# Fitting an antibody to a helical face of a Fis family regulator

A surface that mixes acidic and nonpolar side chains poses a chemical dilemma. Covering its nonpolar groups releases water, but covering its carboxylates strips away hydration that is costly to lose. The site considered here, on a Fis family transcriptional regulator from Alteromonadaceae, was such a surface, with glutamates and an aspartate set among alanines, valines, a leucine and a tryptophan on helices.

Target sequence: MSEKKLIEALTAVCEWAKSESVGFEWLTHEGHWRRPEIIAVFKTEKQKSGALSTNWNQAFEHELDNVCSELKVHIKRVCYDSEQACSAQSNGNWERHLKRRAFH

Starting antibody Fv: VH: QVQLVQSGAEVKKPGASVKVSCKASGYTDRLYRIHWVRQAPGQGLEWMGRIYIVLGIAKYAPRLQDRVTMTRDTSTSTVYMELSSLRSEDTAVYYCARVVPRYNGSEFYWGQGTTVTVSS VL: DVVMTQSPLSLPVTLGQPASISCKSSQSIVDSYGKTLLNWFQQRPGQSPRRLIYEVSKRDSGVPDRFSGSGSGTDFTLKISRVEAEDVGVYYCMQDLENLFTFGQGTRLEIK

Backbone model:
Amino acid sequence: MSEKKLIEALTAVCEWAKSESVGFEWLTHEGHWRRPEIIAVFKTEKQKSGALSTNWNQAFEHELDNVCSELKVHIKRVCYDSEQACSAQSNGNWERHLKRRAFH
Amino acid sequence: QVQLVQSGAEVKKPGASVKVSCKASGYTDRLYRIHWVRQAPGQGLEWMGRIYIVLGIAKYAPRLQDRVTMTRDTSTSTVYMELSSLRSEDTAVYYCARVVPRYNGSEFYWGQGTTVTVSS
Amino acid sequence: DVVMTQSPLSLPVTLGQPASISCKSSQSIVDSYGKTLLNWFQQRPGQSPRRLIYEVSKRDSGVPDRFSGSGSGTDFTLKISRVEAEDVGVYYCMQDLENLFTFGQGTRLEIK
């Protein structure tokens, strides 16, 4: 299996998550592709908090696990964030924003 | 609205192969699974296998794994199930079933079924 | 491999009376999220199956509230509080742990 297949699978999960109309925008992966960290991004903090309070994240993580297990990929962890938080804390710069997560 | 439309009935001789199609409509995302389940006359439901559409990766019931192949065409949202070396006991209605993840559970849809008759 | 065993296999019921169908799994069907992946399907004569219940007790969309599911461990039950003529058919339990299906043998419900 290759990282290209992982990217294709994650793109499909992203398309599904956007179709759920919970404010999900996009996702990315970091670290080694066989043990990735997933960052899932919502439009707003309110939408993120709403999705988490209703356990929507469990459905999202279940689908991630489903596709990743077919590729023998073991997700290290899933982190949740928002465009709103990135704008407020990092001036919309996601590279900077993601580095800040590592120190807090 | 999600619909599954299967190909038409087939009559085959022992030793031949059959390829049944299952076309999904009313859905645009690719994160779903298609399962194949068959039912011989007067019998219960037998799971044959499933395929992930996005990856094209299939897993088969052990009893059938030597004879069944599942494939997909993402451009047409169509899945195929091919069963080779047909025997009379393969006479059955073949169903595709789509499992689509949803926020609170999943959506489970069945095709209309495809009758495959194996007789000499 | 998981084996799903239903009882009874034939269930004649008087209209308006309750019905109960048992299903046992040969091993745990709990996923890594703690969810018990037990489903109930109905197949009316001449029709494709329809899911009634998922995760032991959750009714699928459009399923009447006279259908209820319960159970724990490896023992599960489908109940129909008041059987109606449209409930005639075969009922299957099914486990889908790791997206692999195993069906019970089916229970044929008939109006006597």
């Amino acid at each position: 299996m290759s990282e290209k297949k992982l990217i294709e699978a994650l793109t499909a999960v992203c398309e599904w998550a956007k179709s759920e109309s919970v404010g999900f925008e996009w996702l990315t992966h970091e670290g080694h592709w066989r043990r990735p960290e997933i960052i899932a991004v919502f439009k707003t903090e309110k939408q993120k908090s709403g999705a988490l309070s209703t356990n929507w994240n469990q459905a999202f993580e279940h689908e991630l696990d489903n596709v990743c297990s077919e590729l023998k990929v073991h997700i290290k962890r899933v982190c949740y964030d928002s465009e709103q938080a990135c704008s407020a804390q990092s001036n919309g710069n996601w590279e900077r924003h993601l580095k800040r997560r590592a120190f807090h | 609205q999600v619909q599954l439309v299967q190909s038409g009935a087939e009559v085959k001789k022992p030793g031949a192969s059959v390829k049944v199609s299952c076309k999904a409509s009313g859905y645009t995302d690719r994160l779903y699974r298609i399962h194949w389940v068959r039912q011989a006359p007067g019998q219960g439901l037998e799971w044959m296998g499933r395929i992930y559409i996005v990856l094209g990766i299939a897993k088969y019931a052990p009893r059938l794994q030597d004879r069944v192949t599942m494939t997909r065409d993402t451009s047409t949202s169509t899945v195929y199930m091919e069963l080779s070396s047909l025997r009379s006991e393969d006479t059955a209605v073949y169903y595709c079933a789509r499992v689509v993840p949803r926020y609170n559970g999943s959506e489970f849809y069945w095709g209309q079924g495809t009758t495959v008759t194996v007789s000499s | 491999d998981v084996v799903m065993t239903q009882s009874p296999l034939s269930l004649p019921v008087t209209l308006g009376q309750p019905a109960s169908i048992s299903c046992k799994s040969s091993q745990s069907i709990v996923d890594s999220y703690g969810k018990t992946l037990l489903n109930w399907f109905q197949q009316r004569p001449g029709q494709s199956p329809r899911r009634l219940i998922y995760e032991v007790s959750k009714r699928d969309s459009g399923v009447p509230d006279r259908f209820s599911g319960s159970g724990s461990g490896t023992d599960f039950t489908l109940k129909i509080s008041r059987v109606e003529a449209e409930d005639v058919g075969v009922y299957y339990c099914m486990q889908d742990l790791e997206n692999l299906f195993t069906f019970g043998q089916g229970t044929r419900l008939e109006i006597k």

All structures and binding effects described here were inferred by computation, and none was observed in an experiment. Residues were numbered sequentially along each chain, without an antibody numbering scheme. Each mutant was made from, and compared with, the best design up to that point, called the reference.

## The first loop of each chain and the neighboring tyrosines

The first mutant combined heavy-chain Arg30Pro with light-chain Ser32Lys and was favored by the calculation. The arginine had formed a salt bridge with target Glu15, whereas proline lay against target Ala12, Glu15 and Trp16. On the light chain, a serine with no lasting partner gave way to a lysine that paired with target Asp65. Either the new nonpolar contact or the new charge pair could have supplied the gain. Both swaps entered the reference.

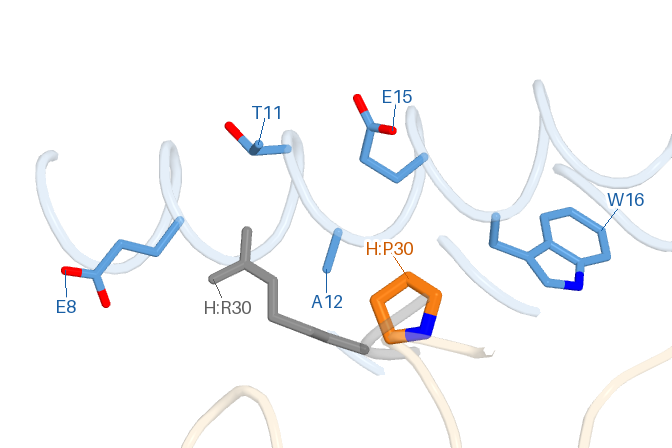
Heavy-chain Arg30Pro is shown with the old side chain in gray, the new one in orange, and target residues, including Ala12, Glu15 and Trp16, in blue. The close-ups each come from a single predicted structure, whose polar contacts are dashed; the text goes by what most predictions agree on, which may be fewer bonds.

Heavy-chain Tyr52Arg with light-chain Lys32His left the calculation indifferent, so the reference stood. In CDR-H2, the tyrosine had covered target Asn66, Val67 and Glu70. Arginine stayed against Asn66 and formed a salt bridge with Glu70, but left Val67. Meanwhile, histidine only grazed target Asp65, the lysine's former partner. A charge pair gained in one place may have offset losses in others.

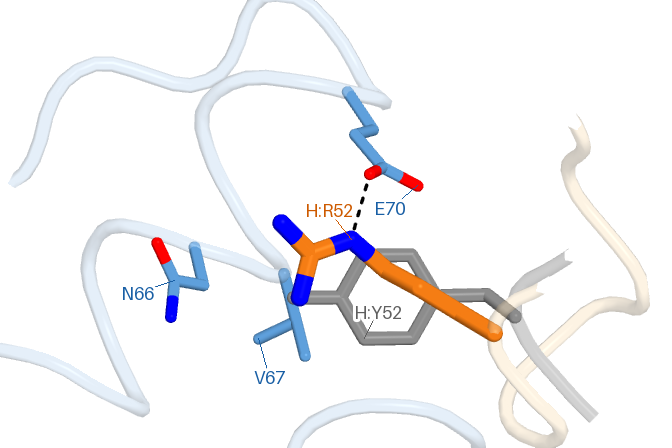
Heavy-chain Tyr52Arg is shown beside target Asn66, Val67 and Glu70.

Pairing heavy-chain Tyr103Met with light-chain Lys32Tyr was disfavored. In CDR-H3, methionine still touched target Thr54 and Trp56, but the hydrogen bonds to target Glu20 and the Thr54 backbone disappeared. The new light-chain tyrosine found nothing to replace the salt bridge with target Asp65. Both swaps removed polar interactions, so neither could be blamed alone.

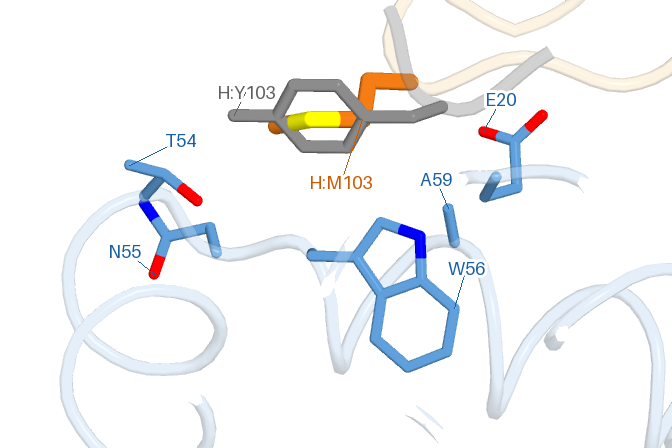
Heavy-chain Tyr103Met appears with target Glu20, Thr54 and Trp56.

Light-chain Tyr33Phe, made alone, came out level with the reference and was not kept. This CDR-L1 tyrosine had hydrogen-bonded to target Asp65 and to the backbone of target Glu61 and His62. Phenylalanine lost those bonds but kept its ring against Glu61 and His62. The hydroxyl apparently added little, perhaps because bonds to the target merely replaced bonds to water.

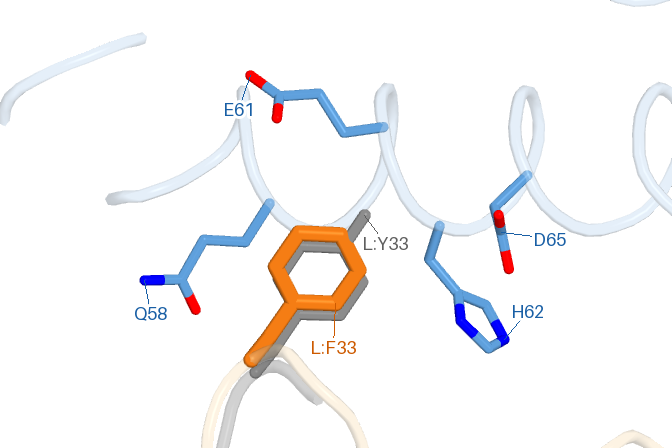
Light-chain Tyr33Phe is drawn with target Gln58, Glu61, His62 and Asp65.

## The patch around target Trp16

A mutant carrying heavy-chain Val54Lys and Pro101Ile was disfavored by the calculation. Lysine exchanged the valine's contact with target Ala12 for a salt bridge to target Glu15. Isoleucine, like the CDR-H3 proline before it, rested on target Trp16 and Glu63, but the backbone hydrogen bond to Trp16 was gone. Light-chain Tyr33 also lost its hold on target His62. An added salt bridge thus did not guarantee a better design.

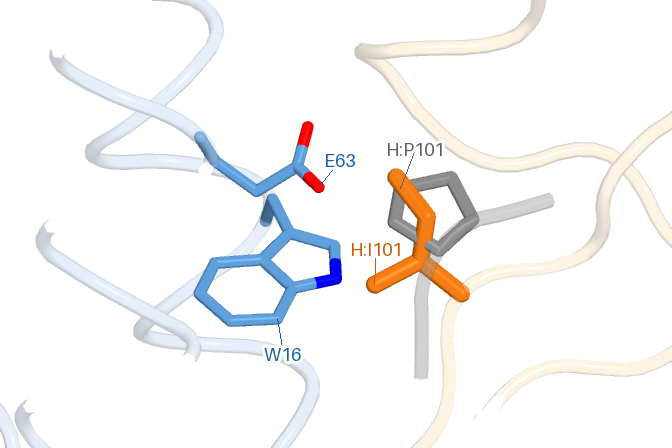
Heavy-chain Pro101Ile is shown next to target Trp16 and Glu63.

Heavy-chain Leu31Ile made no appreciable difference, and leucine stayed. Both isomers sat in CDR-H1 against target Ala12, Val13, Trp16 and Glu63. This largely nonpolar patch seemed to accept either branching pattern in a side chain of that size.

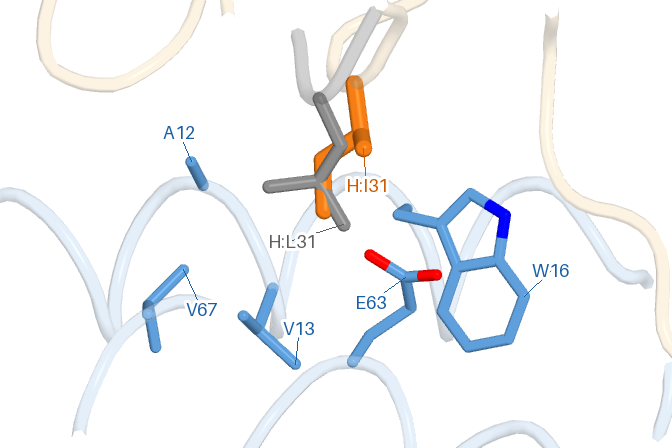
Heavy-chain Leu31Ile appears among target Ala12, Val13, Trp16 and Glu63.

## The helix bearing target Asn66 and Glu70

Heavy-chain Arg33Tyr and Ile57Thr came next, and the calculation favored the pair. Position 33 traded a salt bridge with target Glu63 for a hydrogen bond to target Asn66. At position 57, isoleucine had simply leaned on target Glu70, while threonine hydrogen-bonded to it. A hydroxyl is a plausible improvement over hydrocarbon beside a carboxylate, although this mutant did not separate the two effects. Both swaps were carried forward.

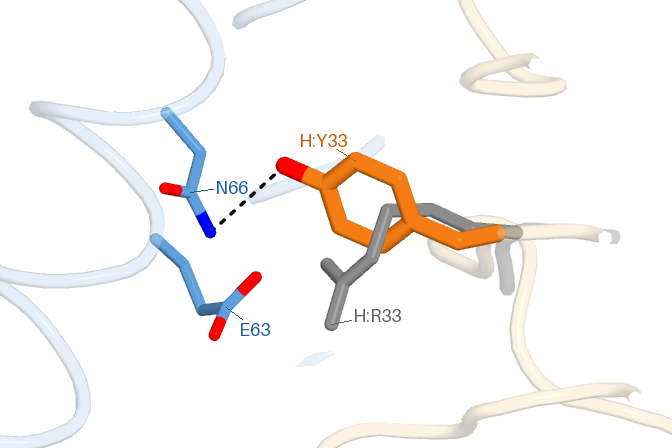
Heavy-chain Arg33Tyr is shown with target Glu63 and Asn66.

The reversal heavy-chain Tyr33Arg, together with heavy-chain Tyr52Phe, was disfavored. Arginine recovered its salt bridge with target Glu63 at the expense of the hydrogen bond to target Asn66. Phenylalanine remained on target Val67 and Glu70 but also withdrew from Asn66. Poorer coverage of that asparagine was one possible cause, with either swap contributing.

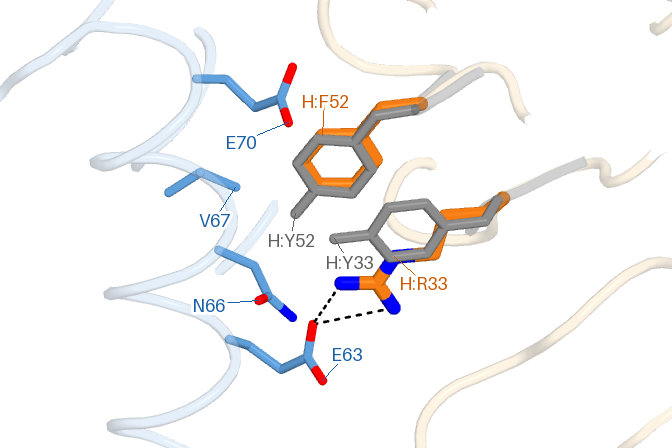
Heavy-chain Tyr52Phe and Tyr33Arg are drawn with target Glu63, Asn66, Val67 and Glu70.

Heavy-chain Leu55Asp was strongly disfavored by the calculation. The CDR-H2 leucine had nestled against target Val67, Glu70 and Leu71. With aspartate, the complex could not be modelled reliably, so no new contacts could be assigned. The likely trouble was twofold: the swap removed hydrocarbon from a nonpolar patch and put a negative charge near a glutamate.

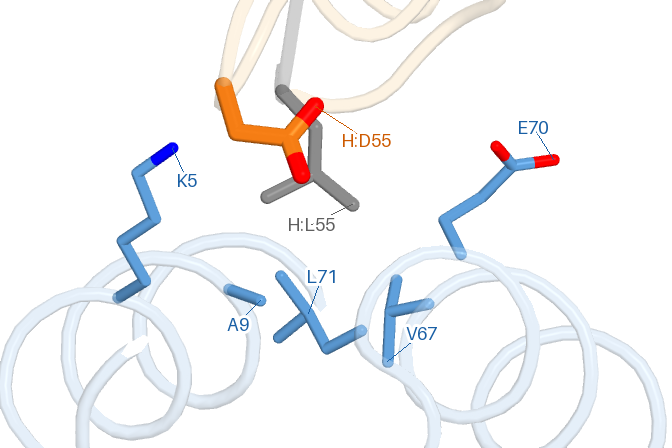
Heavy-chain Leu55Asp is shown with target residues including Val67, Glu70 and Leu71.

## CDR-H3 and the surrounding contacts

The single swap heavy-chain Pro101Arg was favored, and this mutant became the reference. Proline's contacts with target Trp16 and Glu63, including the backbone hydrogen bond, gave way to glancing encounters with target His62, Glu63 and Asn66. These hardly explained the gain. Elsewhere, heavy-chain Arg102 settled against target Trp16, and heavy-chain Leu55 and Thr57 gained contact with target Lys5 and Glu70, respectively. Other interactions lapsed, including the bond from heavy-chain Tyr33 to target Asn66. The benefit may have come from this wider rearrangement, or from extra positive charge near an acidic surface.

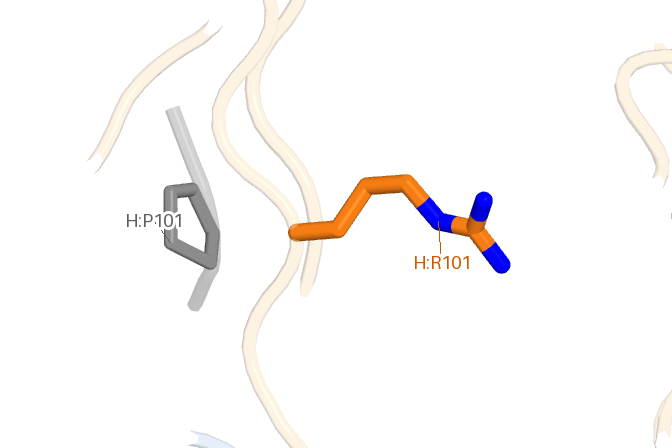
Heavy-chain Pro101Arg is shown with the old binder laid onto the new pose and no target residue near enough to be drawn.

Combining heavy-chain Leu31Gly with heavy-chain Tyr103Arg gave a mutant that the calculation heavily disfavored. Glycine had no side chain to cover target Ala12, Val13 and Trp16. The tyrosine, which by now lay along target Gln58, Ala59 and His62, was replaced by an arginine that met target Glu20 and Val22, and the antibody shifted on the target. Losing nonpolar contact in two loops probably mattered, though the share of each was unknown.

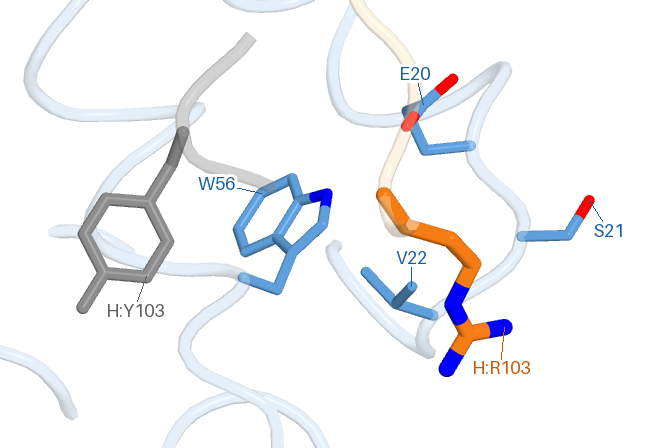
Heavy-chain Tyr103Arg appears near target Glu20, Val22 and Trp56, with the old binder superimposed on the new pose.

## Aromatic side chains along target Gln58 to Glu70

Heavy-chain Tyr52Leu was disfavored. Leucine preserved the contacts with target Val67 and Glu70 but fell short of Asn66, and heavy-chain Val54 and Leu55 both parted from target Ala9. Hydrophobicity alone seemed insufficient here, and the larger tyrosine may also have helped to seat the rest of its loop.

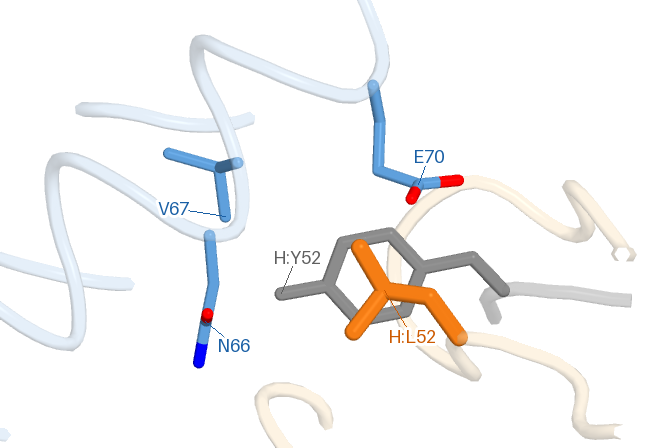
Heavy-chain Tyr52Leu is drawn beside target Asn66, Val67 and Glu70.

With heavy-chain Pro30Lys and light-chain Tyr33Phe, the calculation showed no preference, and the reference was retained. Lysine gave up the proline's contact with target Ala12 and found no stable substitute. Phenylalanine again lost the hydrogen bond to target Asp65, while lying against target Glu61, His62 and Asp65. The result agreed with a dispensable hydroxyl and suggested that the proline was not essential in this setting.

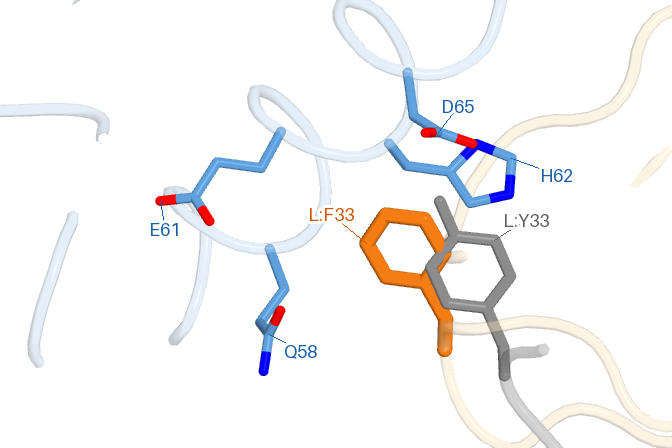
Light-chain Tyr33Phe is shown among target Gln58, Glu61, His62 and Asp65.

Heavy-chain Tyr103Phe was neither favored nor disfavored, so tyrosine remained. The hydrogen bond to target Gln58 vanished, but the ring still covered target Gln58, Ala59 and His62. Here too, the aromatic surface appeared to matter more than its hydroxyl.

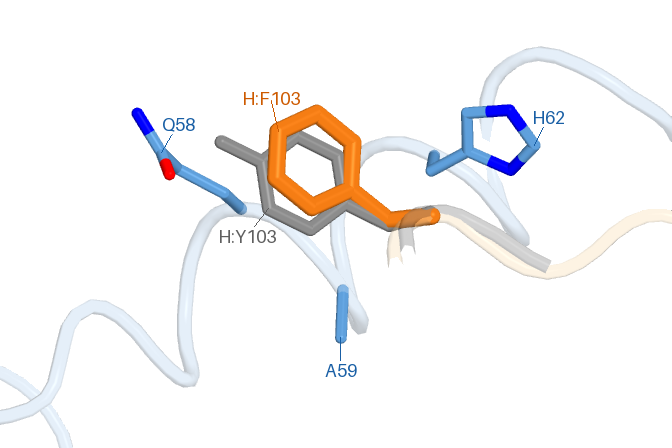
Heavy-chain Tyr103Phe appears with target Gln58, Ala59 and His62.

Heavy-chain Tyr52Met plus light-chain Tyr33His was disfavored by a wide margin. Methionine reached target Asn66, Val67 and Glu70, just as tyrosine had. Histidine abandoned target His62 and Asp65 for Gln58, and heavy-chain contacts with target Lys5, Ala9 and Trp16 were also lost. The smaller, more polar light-chain ring could have been responsible, but so could a flexible methionine that touched the same residues without fitting them as well.

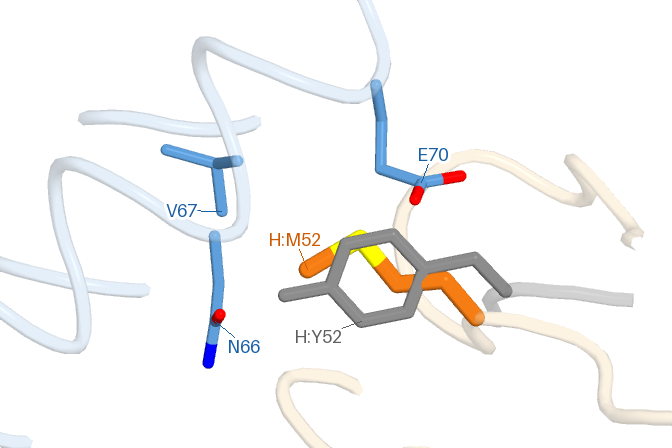
Heavy-chain Tyr52Met is shown against target Asn66, Val67 and Glu70.

## CDR-H2 between target Ala9 and Glu70

The charge reversal heavy-chain Arg50Asp was disfavored by the calculation. Arginine had formed a salt bridge with target Glu70, whereas aspartate made no persistent contact. Heavy-chain Tyr33 picked up a hydrogen bond to Glu70, evidently without making up the loss. The result suggested that this glutamate was better met by a positive charge than by another carboxylate.

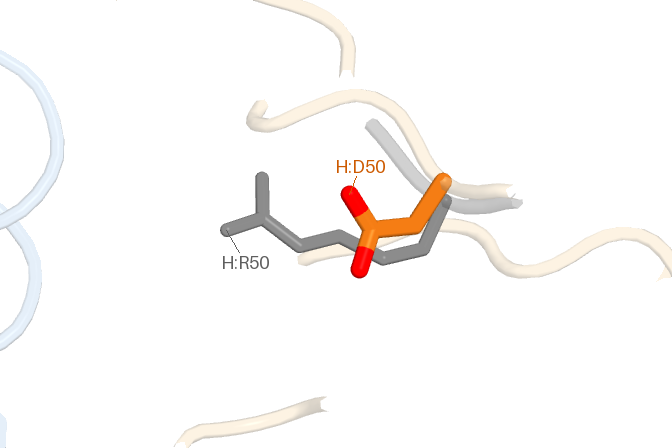
Heavy-chain Arg50Asp is shown with the old binder overlaid on the new pose, where no target residue lay close enough to be drawn.

When heavy-chain Val54Ile and Arg101Leu were introduced together, the calculation disfavored them. Isoleucine extended the valine's contact from target Ala9 to Ala12 as well, and leucine made a backbone hydrogen bond to target Asn66. However, heavy-chain Pro30, Leu55 and Arg102 lost touch with target Ala12, Ala9 and Trp16, respectively. The local gains may have been outweighed by these losses or by removal of the positive charge.

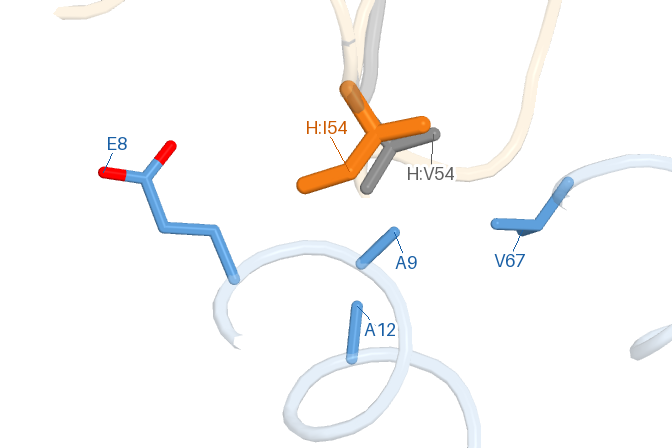
Heavy-chain Val54Ile is drawn with target Glu8, Ala9, Ala12 and Val67.

Heavy-chain Tyr52Gln was strongly disfavored. The tyrosine had spanned target Asn66, Val67 and Glu70, and with glutamine no trustworthy arrangement of the complex emerged. Glutamine offered neither a broad ring nor the charge that had let arginine pair with Glu70, which may explain why it fared so poorly.

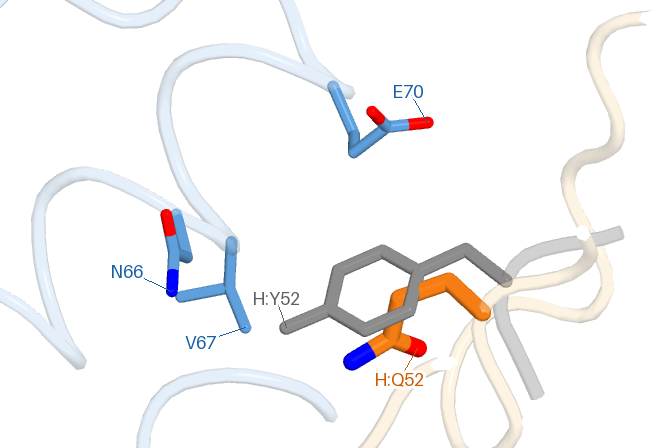
Heavy-chain Tyr52Gln appears with target Asn66, Val67 and Glu70.

## The whole interface

The best design overall carried heavy-chain Arg30Pro, Arg33Tyr, Ile57Thr and Pro101Arg, together with light-chain Ser32Lys. The calculation strongly favored it over the starting antibody, and its interface was predicted with confidence.

Final sequence: VH: QVQLVQSGAEVKKPGASVKVSCKASGYTDPLYYIHWVRQAPGQGLEWMGRIYIVLGTAKYAPRLQDRVTMTRDTSTSTVYMELSSLRSEDTAVYYCARVVRRYNGSEFYWGQGTTVTVSS VL: DVVMTQSPLSLPVTLGQPASISCKSSQSIVDKYGKTLLNWFQQRPGQSPRRLIYEVSKRDSGVPDRFSGSGSGTDFTLKISRVEAEDVGVYYCMQDLENLFTFGQGTRLEIK

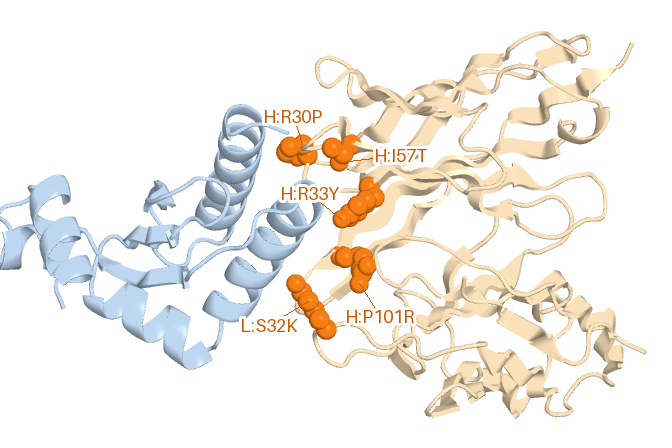
The whole final complex is shown with the target in pale blue, the binder in pale orange, and the side chains that differ from the start as orange spheres.

Against this target, the predictions favored a nonpolar center bordered by partners for the acidic residues. On the heavy chain, that meant leucine or isoleucine at position 31 over target Ala12, Val13 and Trp16, leucine at 55 near target Ala9 and Leu71, and tyrosine at 52 across target Asn66, Val67 and Glu70. Among replacements for that tyrosine, only arginine held level, and it did so alongside another swap. Either tyrosine or phenylalanine served at heavy-chain 103 and light-chain 33, beside target His62.

Around the center, the preferred design met target Glu70 with heavy-chain Arg50 and Thr57, target Glu63 with heavy-chain Arg102, and target Asp65 with light-chain Lys32. Of these, only Arg50 was tested alone. Arginine was also favored at heavy-chain 101, despite little direct contact.

The predictions argued against aspartate at heavy-chain 50 or 55 and against leucine or glutamine at heavy-chain 52. Less certainly, because the swaps came in pairs, they also argued against removing the side chain at heavy-chain 31, losing the ring at heavy-chain 103, or placing leucine or isoleucine at heavy-chain 101.